The target was the type VI secretion system protein VasD from Enterobacterales.

Target sequence: MPQNRQIDLRLNATANLNASASGVAQPVKMCVVELNREGWLPPGLYQGRTCSDISTGGEVIRVTSFIMTPLETRKYQHEVPYEEERWLVVAAEFQSPGVGNGLIQLKSEARKDFNPVILIDGNHMSLLNITKP

Starting nanobody, numbered sequentially along the chain: QVQLVESGGGLVQPGGSLRLSCAASGFTLSDYTISWVRQAPGEGFEWVSSINPEDETADGDSAKGRFTTSRDDAKNTLYLQMSNLQPEDTGVYYCATSIYYFDDPDSESWGQGTQVTVSS

A model of the two together, with the target as the first chain:
Amino acid sequence: MPQNRQIDLRLNATANLNASASGVAQPVKMCVVELNREGWLPPGLYQGRTCSDISTGGEVIRVTSFIMTPLETRKYQHEVPYEEERWLVVAAEFQSPGVGNGLIQLKSEARKDFNPVILIDGNHMSLLNITKP
Amino acid sequence: QVQLVESGGGLVQPGGSLRLSCAASGFTLSDYTISWVRQAPGEGFEWVSSINPEDETADGDSAKGRFTTSRDDAKNTLYLQMSNLQPEDTGVYYCATSIYYFDDPDSESWGQGTQVTVSS
Repeated sequence: MPQNRQIDLRLNATANLNASASGVAQPVKMCVVELNREGWLPPGLYQGRTCSDISTGGEVIRVTSFIMTPLETRKYQHEVPYEEERWLVVAAEFQSPGVGNGLIQLKSEARKDFNPVILIDGNHMSLLNITKP
Repeated sequence: QVQLVESGGGLVQPGGSLRLSCAASGFTLSDYTISWVRQAPGEGFEWVSSINPEDETADGDSAKGRFTTSRDDAKNTLYLQMSNLQPEDTGVYYCATSIYYFDDPDSESWGQGTQVTVSS
């Protein structure tokens, strides 16, 4: 049997998710894009359509899109070949994009499981060094 | 099988109150973040509020100061207490949750909705 490993990404949204200038939280369109190489950028990034019109093929292995609500936790889980590196682009179409344009890139190294946690607060995403419960 | 059933909608005069219910079966409601959303005639969905397993709530503009979201764990039921209702609150109200992984297109669960009509 081919040997596999786990990618287990957790996304945690705070009560302040995607808050506008008035300070009111709002849901936000997000996507997780799994890739077989580093450095991929969404075609709609600079037009504010970061999670639109992404097709699988070539560099893009999987695309998952959803609406994230305040206080929500979501998981991305995928079994991948043990010897393969993968990259994830996690993107959010924030109302008021900040530094990083609502995008974070993660590297999932070969030969080990990958269990990152991303906190999404305001218009910002940060990688946490917290093991999931 | 996972199921969400909304009820408690109806016709009410401006300034009135209603309590909506969302009964869940097939899963434990308090294990997940659950949201109220609504859809006015001819418009898109509007997020109203969310409640998480720790009983923290987040409210959208439409809910602040007028609506309260709560959960009765013994009945596995979510509530939306609405007060001071106005005609712009008219719409179909849904409860929604995500139970499965991101890559499952059926991972979100929605109820059938309950109609709220605010009219003089």

All structures and effects on binding described here were predicted by computation, and none was measured.

The first candidate carried Y100F in CDR3, and its predicted affinity was essentially unchanged. Tyr100 had made no persistent contact with the target, and the phenylalanine only grazed target Arg74. The edit removed just the ring hydroxyl, which appeared to contribute little in this pose. The starting design remained the current lead.

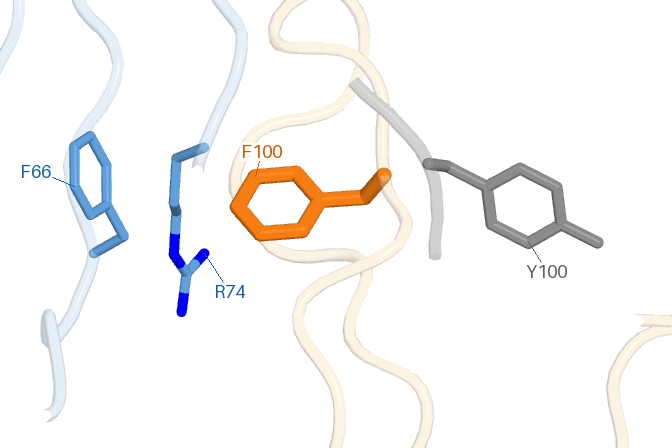
Y100F is shown with target Phe66 and Arg74, with the old side chain in gray, the new one in orange and the target's residues in blue. In every panel, a dashed line is a polar contact in that particular model; the description keeps to bonds found in a majority of the models.

N52F, in CDR2, made the nanobody much less likely to bind, by the model. Asn52 had been in light contact with target Leu71, whereas the variant could not be placed on the target with confidence. A hydrophobic ring might seem a natural partner for leucine, but there may have been too little room for one here. The edit was discarded.

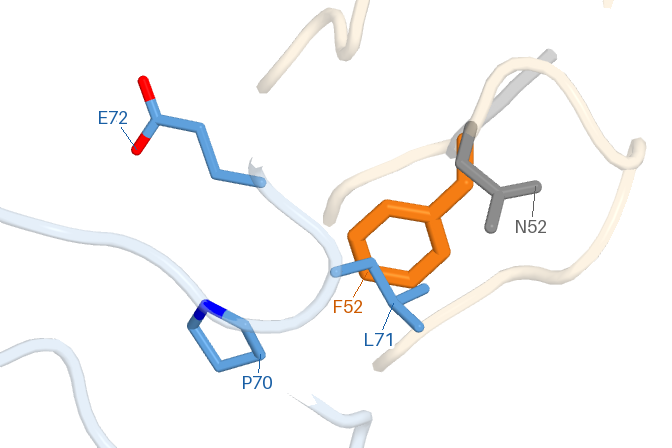
N52F is shown near target Pro70, Leu71 and Glu72, with the variant superimposed on the earlier design's pose.

Predicted affinity was lower with F102W, in CDR3. Phe102 had rested against Thr64, Phe66 and Arg74 on the target's strands, and with tryptophan the model found no reliable binding arrangement. The larger indole ring probably fitted this surface poorly, and phenylalanine was retained.

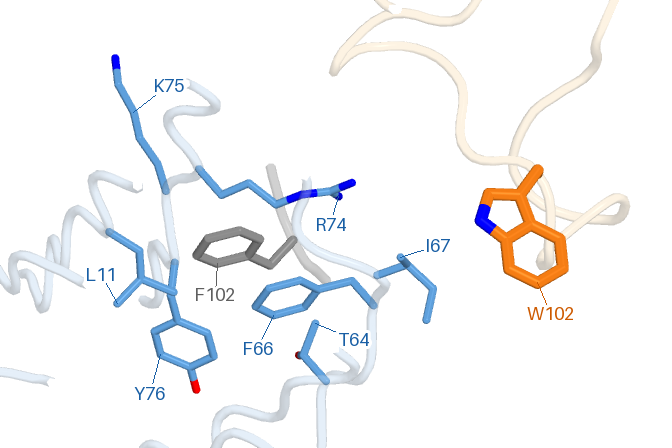
F102W is overlaid on the earlier design's pose, among target residues including Thr64, Phe66, Arg74 and Tyr76.

The next candidate, S50F in CDR2, had a far lower predicted affinity than the current lead. Ser50 had lain at the edge of contact with target Thr69, Pro70 and Leu71, and the variant's placement was uncertain. Such light contact need not mean spare room: a small serine may have been what allowed this stretch of the target to approach. The edit was dropped.

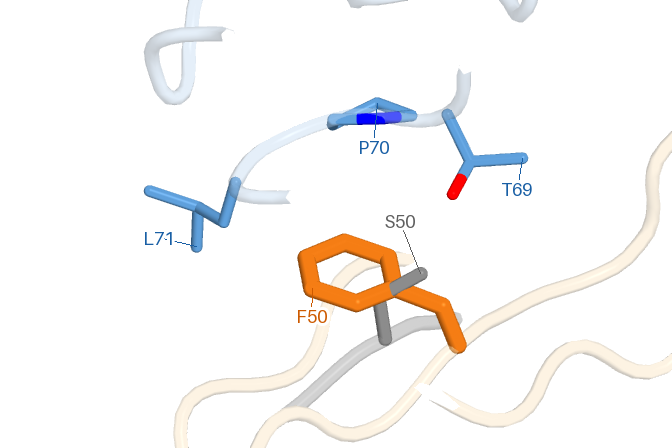
S50F is shown beside target Thr69, Pro70 and Leu71.

With Y101F in CDR3, the nanobody was about as likely to bind as before, by the model. Tyr101 had leaned on target Lys75, while the phenylalanine held no consistent contact. Elsewhere, binder Asn52 settled against target Leu71. Either these changes offset each other or neither mattered much, and the edit was not kept.

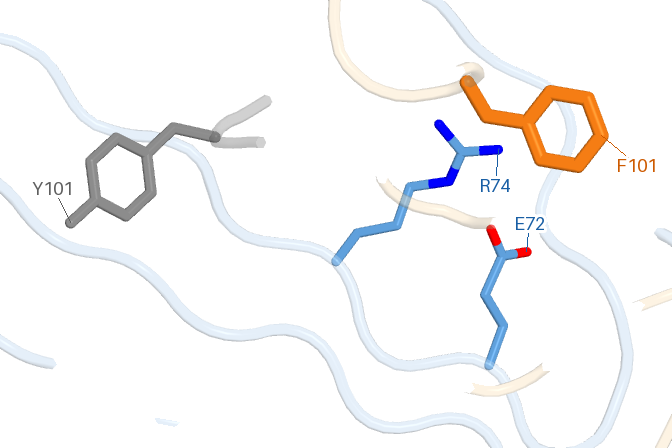
Y101F is shown with target Glu72 and Arg74, with the old binder superimposed on the new pose.

E56R reversed a charge in CDR2 and gave a lower predicted affinity. Glu56 had packed against target Leu71, but the arginine variant had no dependable pose. The longer side chain or its positive charge may have been unsuitable, although the glutamate had formed no salt bridge whose loss would explain the result. The starting design was still the current lead.

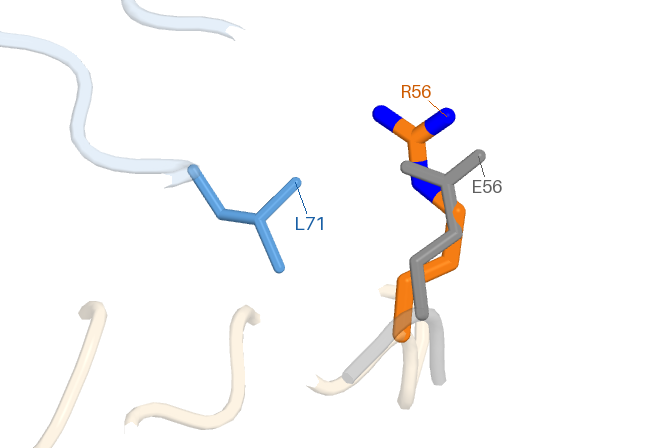
E56R is shown next to target Leu71.

F102I, in CDR3, gave a higher predicted affinity. Isoleucine preserved the phenylalanine's contacts with target Thr64, Phe66 and Arg74, extended them to Lys75 and Tyr76, and formed a backbone-to-backbone hydrogen bond with Lys75. Binder Asp103 now lay against target Thr64 and hydrogen-bonded to His78, and binder Asn52 packed on target Leu71. Isoleucine is hydrophobic, more compact than phenylalanine or tryptophan, and well suited to an extended backbone, which plausibly let CDR3 align with the target strand. This candidate became the current lead.

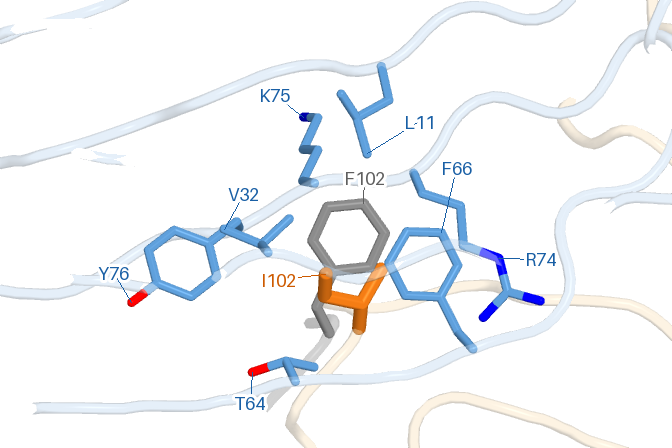
F102I is shown among target residues including Thr64, Phe66, Arg74, Lys75 and Tyr76.

Introducing S50K into CDR2 of that design left it far less likely to bind, by the model. The serine's glancing contacts with target Thr69, Pro70 and Leu71 gave way to a complex that could not be modelled reliably. Lysine and phenylalanine differ in chemistry but are both much larger than serine, so limited space was the simplest explanation for both results. Ser50 was retained.

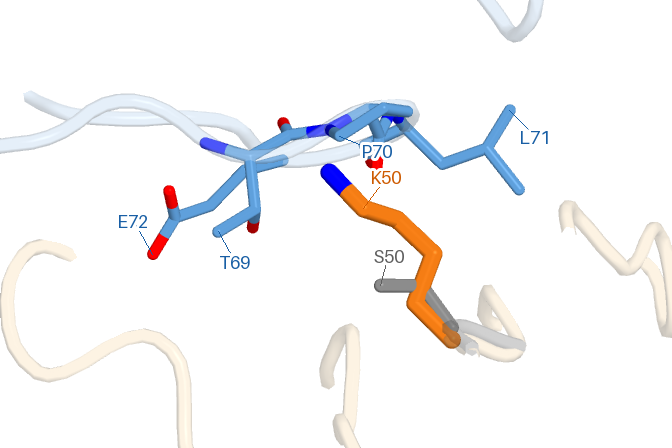
S50K is overlaid on the earlier design's pose, near target Thr69, Pro70, Leu71 and Glu72.

Predicted affinity was lower for I102S than for the current lead. The isoleucine's packing across target Thr64, Phe66 and Arg74 to Tyr76 disappeared, as did its backbone hydrogen bond with Lys75, and the serine merely brushed target Ser65. The rest of CDR3 loosened too: Ser98 no longer packed on target Arg74, and Tyr101 lost its contact with Lys75 and its hydrogen bond to Gln77. Smaller was therefore not enough, and position 102 seemed to need a moderately sized hydrophobic group to anchor the loop. Isoleucine stayed.

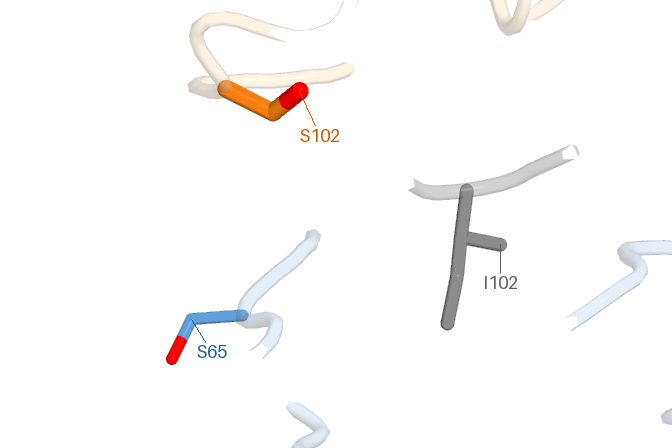
I102S is shown with target Ser65, with the old binder superimposed on the new pose.

The candidate bearing T33R in CDR1 was much less likely to bind, by the model. Thr33 had hydrogen-bonded to the backbone of target Leu71 and packed against Leu71 and Glu72. With arginine, no well-defined complex emerged. Although Glu72 offered an opposite charge, a long side chain probably could not reproduce the threonine's close fit to the backbone, and the edit was set aside.

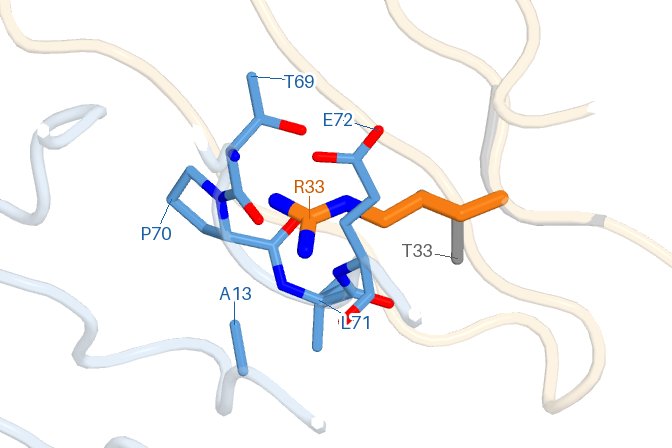
T33R is overlaid on the earlier design's pose, near target Ala13 and Thr69 to Glu72.

I99G removed a side chain from CDR3, and predicted affinity was higher. Ile99 had had no lasting contact with the target, whereas the glycine made a backbone hydrogen bond to target Arg74. The gain came despite the loss of Ser98's packing on Arg74, Tyr101's hydrogen bond to target Gln77, and the salt bridge between binder Glu108 and Arg74. Glycine can adopt backbone angles closed to isoleucine, which may have let the loop sit more comfortably against the strand. The candidate, now carrying F102I and I99G, became the current lead.

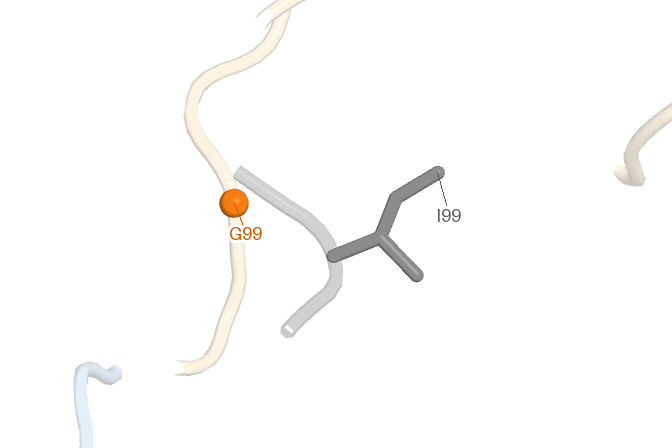
I99G is shown alone, as no target residue was close enough to be drawn.

Shortening a CDR2 side chain with E56D made no appreciable difference to predicted affinity. Aspartate lay against target Leu71 as glutamate had, and binder Ser98 regained its packing on target Arg74. Alongside the arginine result, this suggested that either acidic residue suited position 56, though it did not separate charge from size. The current lead kept Glu56.

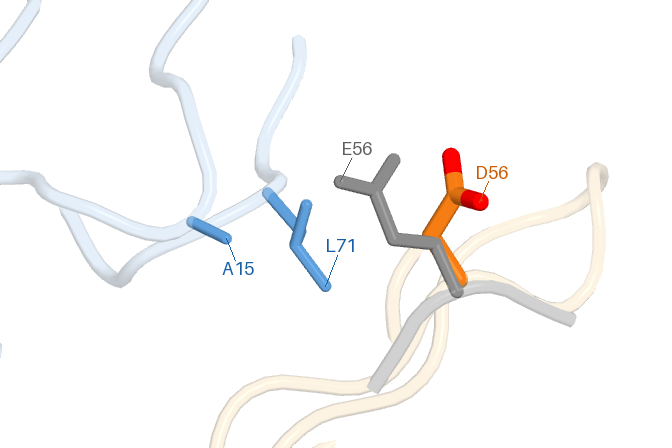
E56D is shown with target Ala15 and Leu71.

By the model, S98R in CDR3 made the nanobody more likely to bind. Ser98 had offered a hydrogen bond to target Glu72. Arginine formed a salt bridge with that residue and reached further, hydrogen-bonding to target Thr69 and the backbone of Ile67. It also packed against target Arg74, which brought like charges close together. The new polar interactions, made possible by a long side chain ending in a guanidinium group, apparently outweighed any repulsion. S98R joined F102I and I99G in the current lead.

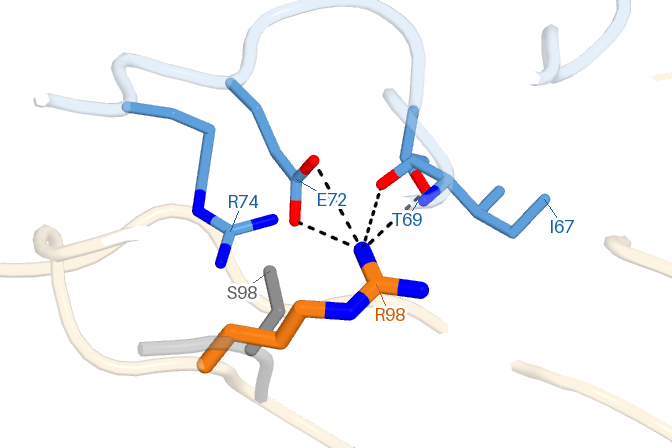
S98R is shown with target Ile67, Thr69, Glu72 and Arg74.

When R98T was made at the same position, predicted affinity was lower. Threonine packed on target Glu72 and hydrogen-bonded to it, but the salt bridge, the bonds to Ile67 and Thr69, and the contact with Arg74 were gone. Like serine, it seemed to lack the reach and charge that suited this site, and relieving the like-charge contact did not compensate. Arg98 was kept.

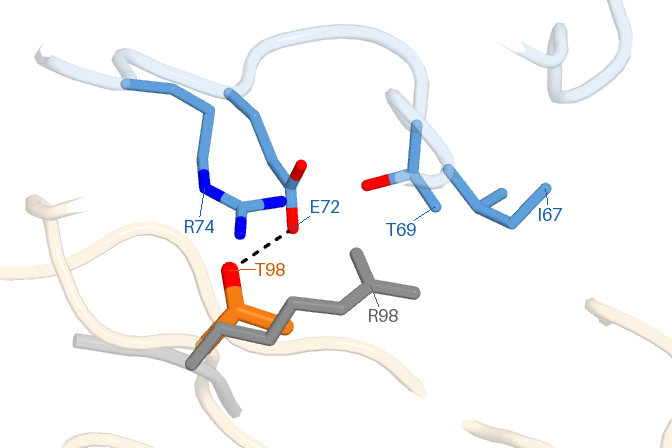
R98T is shown with target Ile67, Thr69, Glu72 and Arg74.

Y101S, in CDR3, left predicted affinity about where it had been. The tyrosine had rested on target Lys75 and Gln77, while the serine instead made a backbone hydrogen bond to target Arg74. Since neither phenylalanine nor serine had shifted the outcome, the side chain at position 101 appeared to matter little. The edit was not adopted.

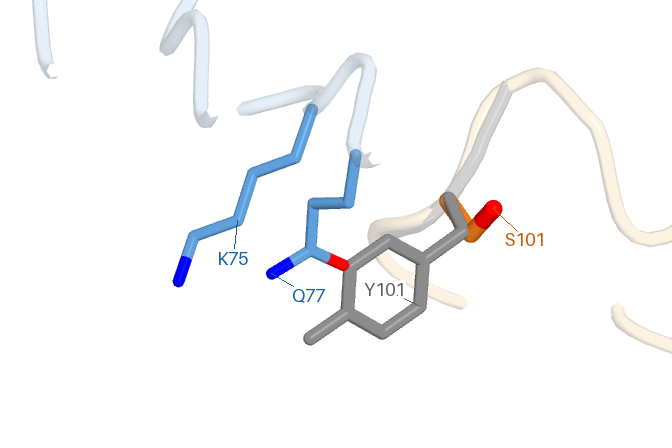
Y101S is shown with target Lys75 and Gln77.

The best design overall combined S98R, I99G and F102I, all in CDR3. Its predicted affinity was far higher than that of the starting nanobody, and its interface was modelled with confidence.

Final sequence: QVQLVESGGGLVQPGGSLRLSCAASGFTLSDYTISWVRQAPGEGFEWVSSINPEDETADGDSAKGRFTTSRDDAKNTLYLQMSNLQPEDTGVYYCATRGYYIDDPDSESWGQGTQVTVSS

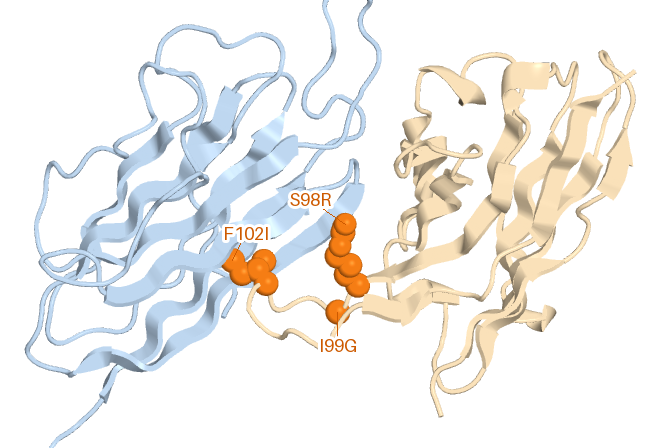
The whole final complex is shown with the target in pale blue, the binder in pale orange and the side chains that differ from the start as orange spheres.

Overall, the predictions favored a CDR3 lying along the target strand around Arg74 and Lys75, with backbone hydrogen bonds from binder positions 99, 100 and 102. Position 102 did best with a compact hydrophobic side chain, isoleucine, which in the final design touched target Val32, Thr64, Phe66 and Arg74 to Tyr76. Aromatic rings and serine fared worse there. Glycine was preferred over isoleucine at 99, and a long, positively charged arginine over short hydroxyl residues at 98, where it engaged target Ile67, Thr69 and Glu72. Positions 100 and 101 tolerated the edits tried, although Tyr100 was varied only before it came to pack on target Thr73 and Lys75.

Around the target loop at Thr69 and Pro70 and the adjoining Leu71, the predictions favored the existing fit: small polar residues at binder positions 33, 50 and 52, and an acidic residue at 56. Framework Trp47, Ala58 in CDR2 and Asp103 in CDR3 also contributed contacts but were never varied. The edits to avoid were large aromatic or long basic side chains at 33, 50, 52 and 56, as each one tried lowered predicted affinity.